Engineer: The target is the Type I restriction enzyme HsdR N-terminal domain-containing protein from a Saprospiraceae bacterium.

Target sequence: MFYNTINCMVELDLLSHQSQLRTKQSNGQTYIWDEIRRKWLRLTPEEMVRQLILQFLMESGYSPRLIQVEKKVLYHGLDRRFDIVAYEKELIPFLLIECKSPKVQLNQATFDQIAQYNMSLTVPFLWVSNGKQNFCCQMDYENRSYQFLDHIPVPG

Starting minibinder: MIIDLSDYVIKGEVEYDKEDGAYEVTLKSKDKTKTVYMELFKDKELGIYMLFLILIKKDGTVNAGLYELTKKEYEKYLDFLKKNSKFKEQ

The two are predicted to dock like this:
């Protein structure tokens, strides 16, 4: 019955980072600046969430050089694209992040699907966010399970 | 931050996302100084009405907010959308 997973969520104020976002208008379209990819992207609700998360990561101590956005990851012939990958060190993935717009309701079942889909990547932490709900877990690949965290991990 | 709908017109079409139960639309202020991206949605299981707004000013300033609405507020937004546009399903 429980659709509200408040006890399993990380409490974050992602919107507090909105003052750091940059936008511009061009040809009737709004664009938002991506500091990691160094380019202007069309603004959508999901892209807004992604950019808020990127600002959060940089303020939390993640090095911009250790963050990649919309990266294809090749694992034994299988192409996977992820919204954000943060690395602990060069080439050592630490945290995978999937970004959704706030309209997308998150629950444990949707999180389980994402976690299961990512079991082949052996990245220790997974964060799924729609801007208001934040689920973060430590992956346990030996047992094909995970444990929810009450914070977003930081390397180091 | 909730906007005064009488100051805005719909830009383009209102999209309805059946999977998420959400209306999506872009608004422009009548004085053409503001653009608003709006998601209006309802959690069908909990009955919570939600509004996500991203307001962009002419100078690029972003004012975004996520609001829980009363049923009356939700119906006011939905009525505005239904009276002023064609709907496009996704």
């Amino acid at each position: 019955m429980f659709y509200n997973t408040i006890n399993c969520m990380v409490e974050l104020d992602l919107l507090s980072h909105q003052s750091q976002l940059r936008t511009k208008q061009s040809n009737g379209q709004t664009y938002i600046w991506d500091e990691i990819r160094r380019k202007w992207l069309r603004l959508t609700p999901e892209e807004m969430v992604r950019q808020l998360i990127l600002q959060f990561l940089m303020e939390s101590g993640y090095s911009p050089r250790l963050i990649q956005v919309e990266k294809k990851v090749l694992y034994h012939g299988l192409d996977r694209r992820f919204d954000i990958v943060a690395y602990e060190k060069e080439l050592i993935p630490f945290l995978l992040i999937e970004c959704k717009s706030p309209k997308v309701q998150l629950n444990q079942a949707t999180f389980d699907q994402i976690a299961q889909y990512n079991m082949s990547l052996t990245v220790p932490f997974l964060w799924v966010s729609n801007g208001k709900q934040n689920f973060c877990c430590q992956m346990d690949y030996e047992n094909r399970s995970y444990q929810f965290l009450d914070h977003i991990p930081v390397p180091g | 931050m909730i906007i005064d709908l009488s100051d805005y017109v719909i830009k383009g079409e209102v999209e309805y996302d059946k999977e998420d139960g959400a209306y999506e639309v872009t608004l422009k202020s009548k004085d053409k100084t503001k653009t608003v991206y709006m998601e209006l949605f309802k959690d069908k299981e909990l009955g919570i009405y939600m509004l996500f707004l991203i307001l962009i000013k002419k100078d690029g300033t972003v004012n975004a907010g996520l609001y829980e609405l009363t049923k009356k507020e939700y119906e006011k937004y939905l009525d505005f959308l239904k009276k002023n546009s064609k709907f496009k399903e996704q």

Analyst: All structures and binding outcomes here are computed predictions, not measurements.

Engineer: What happens when the binder's Ala64 goes to Gly?

Analyst: Predicted binding is weaker. This strand position keeps its backbone hydrogen bond to target Gln18, but binder Asp43 loses its packing against target Gln105. Removing the methyl group may leave the strand more flexible and the interface less filled. The starting design remains the incumbent.

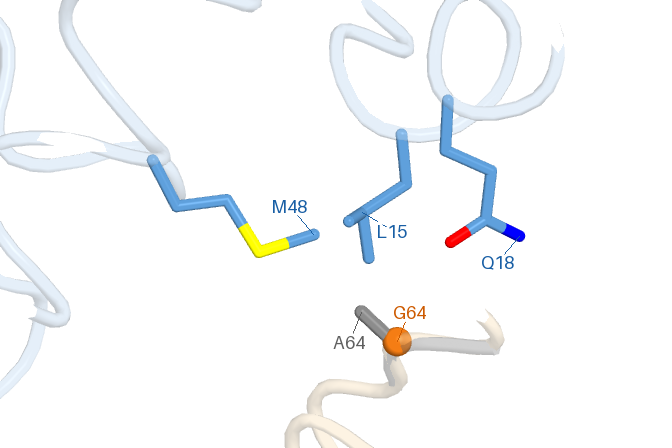
Ala64 to Gly near target Leu15, Gln18 and Met48, with the old side chain gray, the new one orange and target residues blue. Dashes in these pictures mark polar contacts in a single prediction; the text follows the consensus of the predictions, so the two can differ.

Engineer: How about Thr35 to Val with Glu45 to Ile?

Analyst: This mutant is predicted to bind more tightly and becomes the incumbent. Strand position 35 only grazes target Gln25 and Thr30 either way. In a loop, Glu45 has no steady partner, whereas Ile45 rests against target Gln105 and Asn107. Binder Ile56 also reaches target Thr23. The new nonpolar loop contact is a plausible cause, though neither mutation is tested alone.

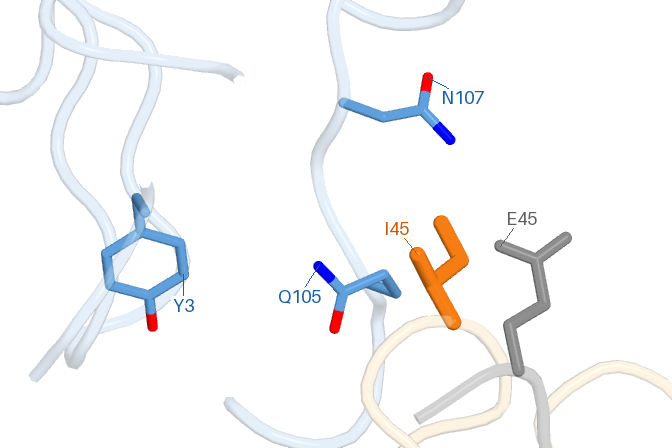
Glu45 to Ile, with target Tyr3, Gln105 and Asn107.

Engineer: And Gly60 to Val with Ala64 to Glu?

Analyst: It ranks far worse, and we keep the incumbent. The original residues, on one strand, make backbone hydrogen bonds to target Thr23 and Gln18, respectively. The mutant has no reliable pose, so its contacts are unknown. Valine might crowd a spot suited to glycine, or glutamate might bury a charge near target Met48.

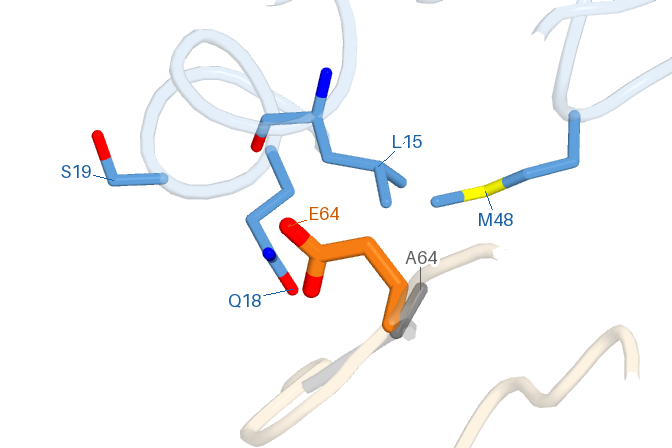
Ala64 to Glu, laid onto the earlier design's pose, with target Leu15, Gln18, Ser19 and Met48.

Engineer: What about Asp43 to Ser with Gly60 to Thr?

Analyst: The pair is predicted to bind more weakly and is dropped. Asp43, on a strand, lies against target Gln105 and forms a salt bridge with target Lys132; uncharged serine only brushes Gln105. Thr60 lacks glycine's backbone bond to target Thr23. The binder shifts, trading its Asp17 salt bridge to target Lys103 for one from Glu39. Either mutation could be responsible.

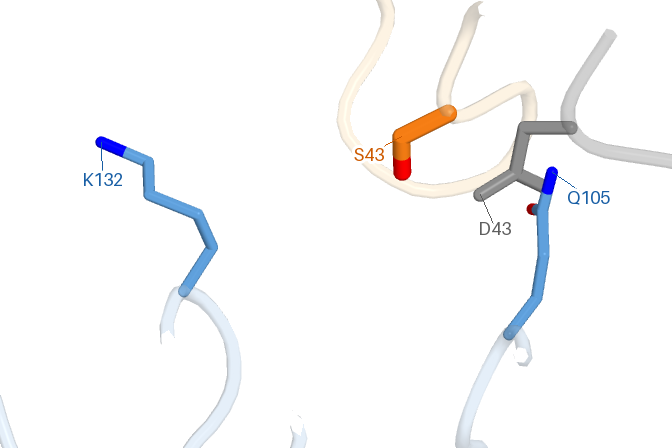
Asp43 to Ser, with target Gln105 and Lys132.

Engineer: Suppose Asp20 goes to Asn and Glu39 to Leu?

Analyst: Predicted binding is about the same, so the incumbent stays. Loop residue Asn20 keeps contact with target Lys103 but not Val104. On its strand, Leu39 still lies against target Pro45 and Lys103, but cannot make glutamate's hydrogen bond to target Ser101. The pose shifts: binder Glu24 loses its salt bridge to Lys103 while binder Leu46 reaches target Met9. Gains may offset losses.

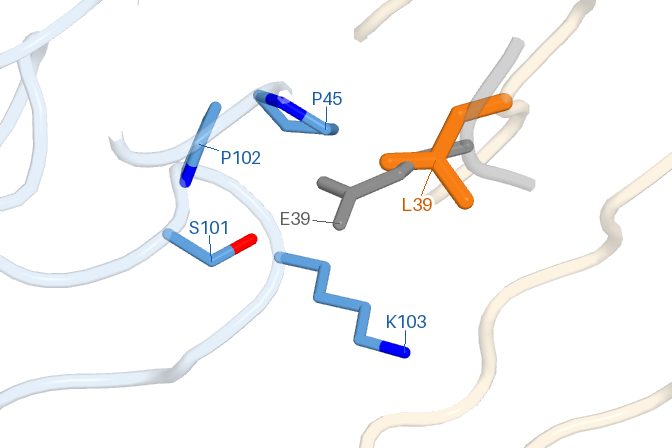
Glu39 to Leu, with target Pro45, Ser101, Pro102 and Lys103.

Engineer: And Asp20 to Asn with Lys83 to Asn?

Analyst: The ranking hardly moves, and neither is adopted. Like aspartate, the similarly shaped Asn20 sits against target Lys103 and Val104, suggesting its charge is dispensable. Helix position 83 makes no lasting target contact in either form.

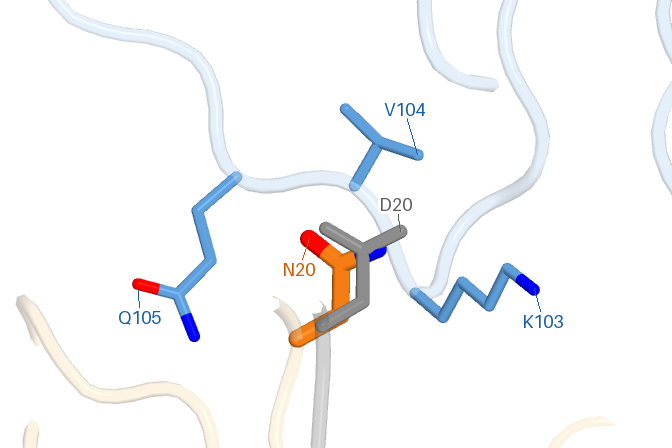
Asp20 to Asn, with target Lys103, Val104 and Gln105.

Engineer: What does Leu46 to Gln with Ile56 to Ala do?

Analyst: Predicted binding is much weaker, and the mutant is discarded. Strand residue Ile56 covers target Thr23, Thr30 and Leu43, while the small alanine merely skims Gln25. Loop residue Leu46 has no steady partner here, and Gln46 only grazes target Ile6, Met9 and Gln133. The binder shifts and loses the salt bridge from its Asp17 to target Lys103. Both mutations remove nonpolar surface, but their effects cannot be separated.

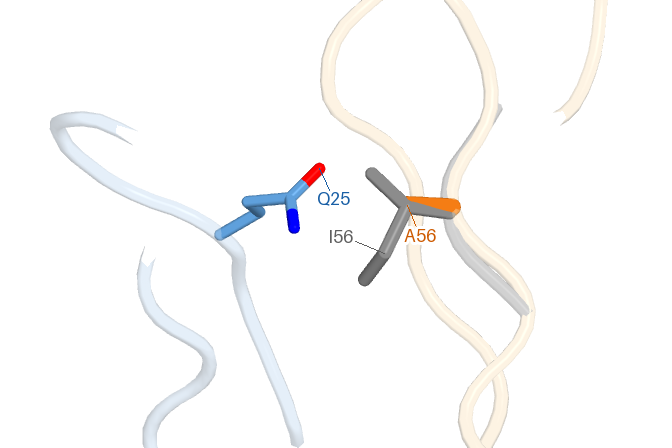
Ile56 to Ala near target Gln25, with the old binder laid onto the new pose.

Engineer: What if Ile56 to Ala is paired with Asp20 to Asn?

Analyst: That mutant ranks better and becomes the incumbent. Asn20 keeps its contacts with target Lys103 and Val104, while Ala56 gives up isoleucine's packing and only brushes target Gln25 and Thr30. The pose shifts, bringing binder Asp43 against target Gln133, binder Ile45 against target Thr5, and binder Lys44 into a backbone hydrogen bond with target Gln105.

Engineer: How can losing bulk go with that result?

Analyst: Perhaps the smaller side chain permits a different seating, which pays off when Leu46 is retained. That is an inference, since neither mutation appears alone.

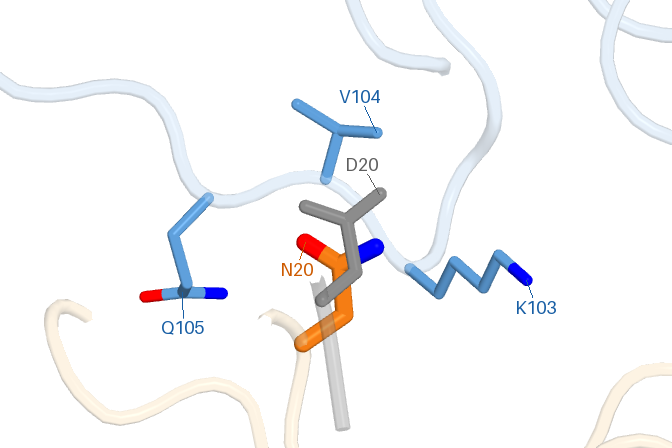
Asp20 to Asn, with target Lys103, Val104 and Gln105.

Engineer: How does Lys57 to Ile with Asn63 to Leu fare?

Analyst: It ranks about level, so the incumbent stands. Both are strand positions. Ile57 makes a backbone hydrogen bond to target Gln25, which lysine only grazes, and Leu63 loses asparagine's faint contact with target Thr23. Neither greasy side chain finds a target surface to settle against.

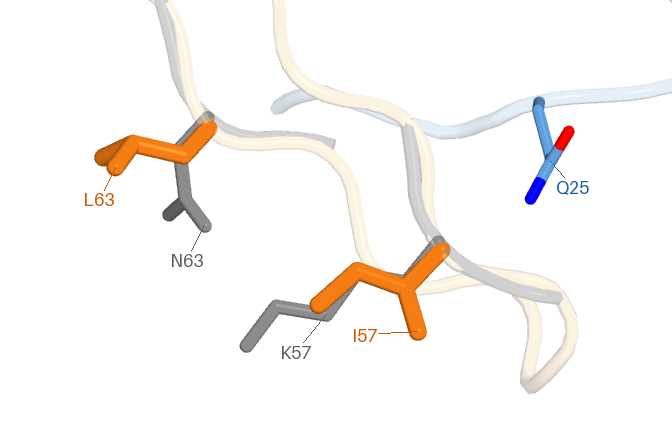
Lys57 to Ile and Asn63 to Leu, with target Gln25.

Engineer: And Lys42 to Phe?

Analyst: Predicted binding is essentially unchanged, and lysine stays. This strand position goes from brushing target Gln105 to hydrogen bonding with it through the backbone, but binder Asp43 loses its own bond to Gln105. The contacts seem merely redistributed, with no clear role for the ring.

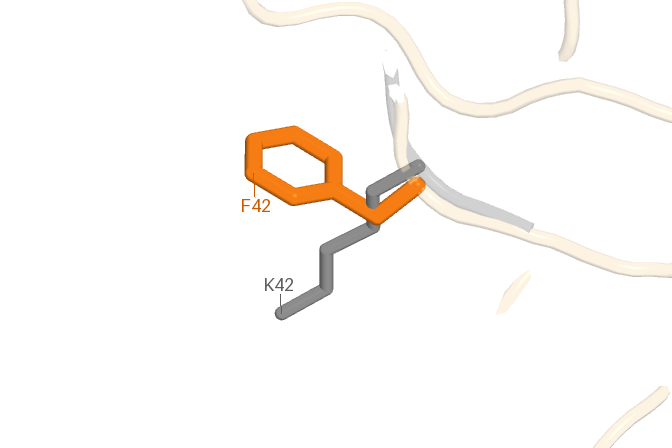
Lys42 to Phe, with no target residue close enough to draw.

Engineer: What about Glu39 to Leu by itself?

Analyst: It ranks about the same and is not kept. Glu39 now only skims target Pro45, Ser101 and Lys103, while leucine sits against Pro45 and Lys103. However, binder Glu24 loses its salt bridge to Lys103, and binder Val62 its backbone bond to target Thr23, which may cancel the added packing.

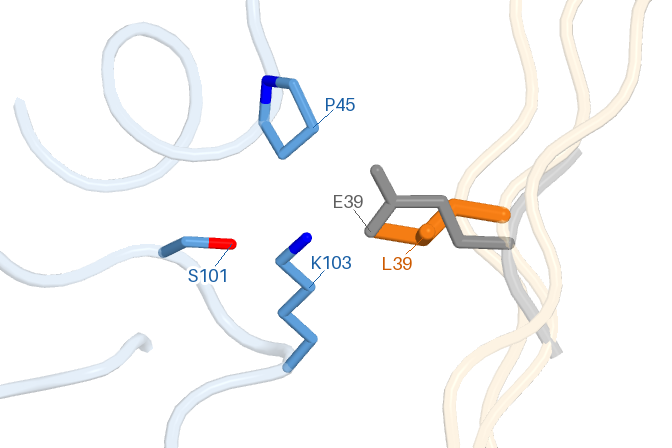
Glu39 to Leu, with target Pro45, Ser101 and Lys103.

Engineer: And Ala22 to Leu with Leu46 to Val?

Analyst: This mutant is predicted to bind far more weakly, so the incumbent holds. Strand residue Ala22 fits against target Lys103, which the larger leucine hardly meets. Leu46 now lies against target Met9, Lys132 and Gln133, whereas the shorter valine just grazes Gln133. The pose shifts, and binder Asp17 and Asn20 lose their hold on Lys103. Crowding at 22, lost reach at 46, or both could explain it.

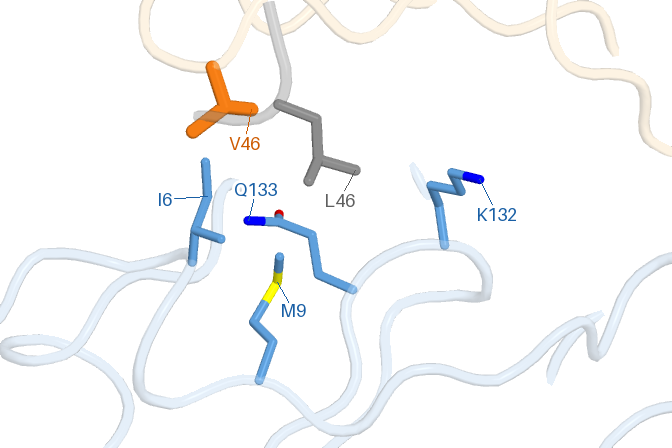
Leu46 to Val, with target Ile6, Met9, Lys132 and Gln133.

Engineer: What comes of Val62 to Ser with Gly65 to Ala?

Analyst: The mutant ranks worse and is set aside. Val62 nestles against target Thr23, Lys24, Gln25 and Thr30. Serine keeps the backbone hydrogen bond to Thr23 but packs only against Lys24. Along the same strand, position 65 stays on the fringe of target Gln18 and Met48. Losing valine's branched, nonpolar surface is the likelier cause, though it is not isolated.

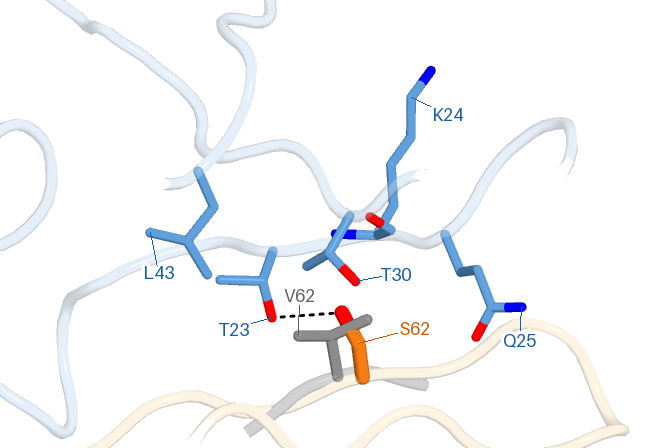
Val62 to Ser, with target Thr23, Lys24, Gln25, Thr30 and Leu43.

Engineer: How about Ala64 to Val?

Analyst: Predicted binding is stronger, and this becomes the incumbent. Alanine only brushes target Gln18, Leu43 and Met48, while valine sits against the hydrophobic Leu43 and Met48. It probably fills spare room, and its branching suits a strand. That fits the poorer showing of glycine and of the mutant containing glutamate. The gain comes despite binder Asp43 leaving target Gln133 and binder Ile45 leaving target Met9.

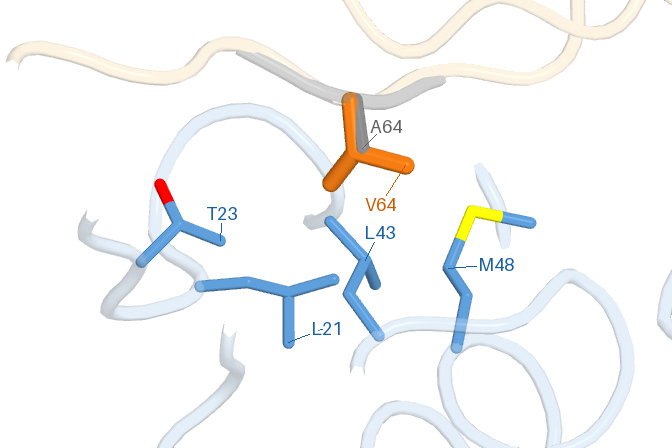
Ala64 to Val, with target Leu21, Thr23, Leu43 and Met48.

Engineer: And Ile2 to Pro with Lys57 to His?

Analyst: Predicted binding barely differs, so neither is carried forward. Position 2, in a loop, has no steady target contact either way. Histidine, like lysine, only skims target Gln25, suggesting that side chain matters little.

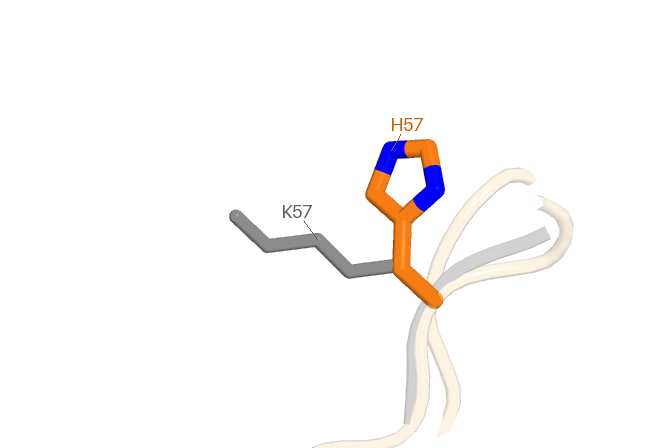
Lys57 to His, with no target residue close enough to draw.

Engineer: What about Thr26 to Ile with Lys86 to Pro?

Analyst: It ranks alongside the incumbent, which stays. Neither strand position 26 nor loop position 86 engages the target steadily before or after, which probably explains the indifference.

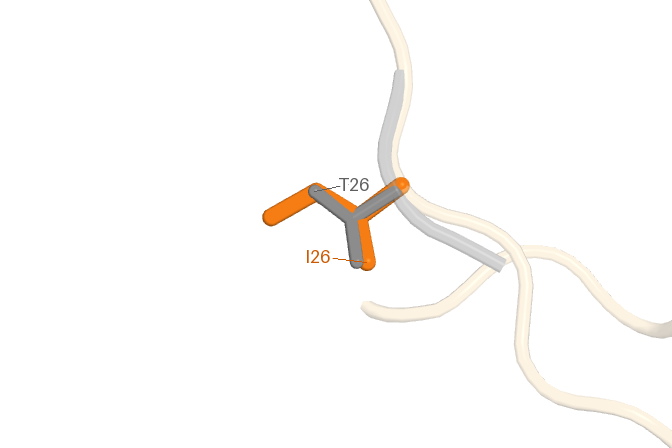
Thr26 to Ile, with no target residue close enough to draw.

Engineer: And Glu39 to Leu with Met50 to Thr?

Analyst: There is no real change in predicted binding, and the pair is dropped. Leu39 replaces glutamate's faint contacts with packing against target Pro45 and Pro102. On the neighboring strand, Thr50 loses methionine's contact with target Lys132. As the pose shifts, binder Asp17 and Glu24 gain packing against target Lys103, while binder Leu46 leaves target Met9 and Gln133. It looks like an even trade.

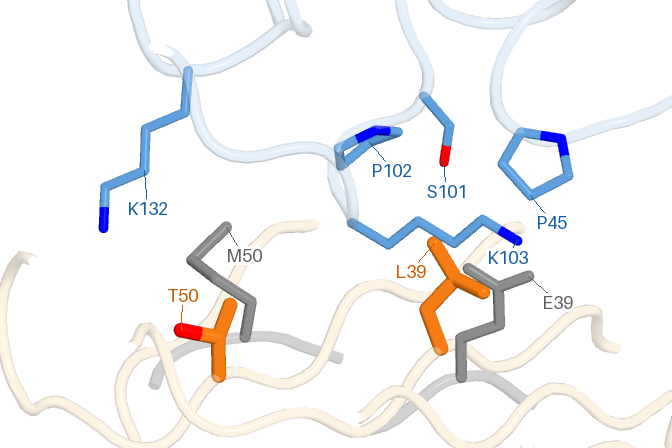
Glu39 to Leu and Met50 to Thr, with target Pro45, Ser101, Pro102, Lys103 and Lys132.

Engineer: Which design is best overall?

Analyst: The incumbent carrying Asp20 to Asn, Thr35 to Val, Glu45 to Ile, Ile56 to Ala and Ala64 to Val. It ranks far better than the start, and its predicted interface is confident.

Final sequence: MIIDLSDYVIKGEVEYDKENGAYEVTLKSKDKTKVVYMELFKDKILGIYMLFLILAKKDGTVNVGLYELTKKEYEKYLDFLKKNSKFKEQ

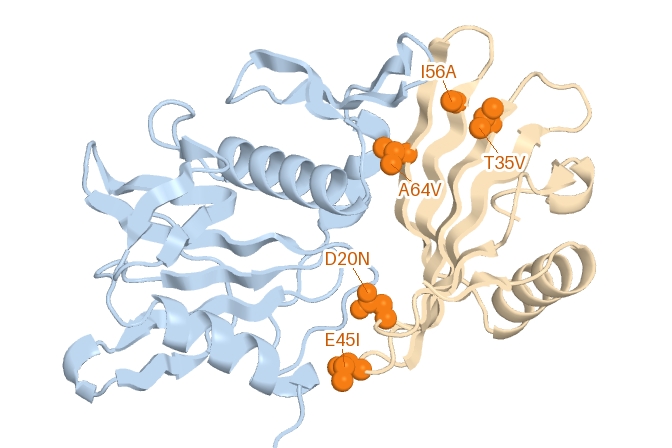
The final complex, with the target pale blue, the binder pale orange and side chains that differ from the start as orange spheres.

Engineer: So what does this target want from a binder?

Analyst: The predictions favor nonpolar strand residues over target Thr23, Thr30, Leu43, Pro45, Met48 and Pro102. Binder Val64 has the most direct support, alongside Val62, Phe41, Phe52, Ile54 and Leu66. They also favor aliphatic loop residues, with binder Ile45 against target Thr5 and Gln105, and Leu46 against target Met9, Lys132 and Gln133.

Acidic binder residues complement the target's lysines: Asp17 and Glu24 pair with Lys103, and Glu68 with Lys132. Binder Asp43 hydrogen bonds to target Gln105, and the backbone at binder positions 60, 62 and 66 bonds to target Gln25, Thr23 and Gln18.

On the binder, the predictions favor keeping Ala22 and Gly60 small, and accept alanine at 56 alongside Asn20 and Leu46. They argue against shortening Leu46 or making it polar, removing Asp43's charge, serine at 62, and glycine or glutamate at 64, although most of those warnings come from paired mutations. Leucine at 39 and mutations away from the interface bring no predicted gain.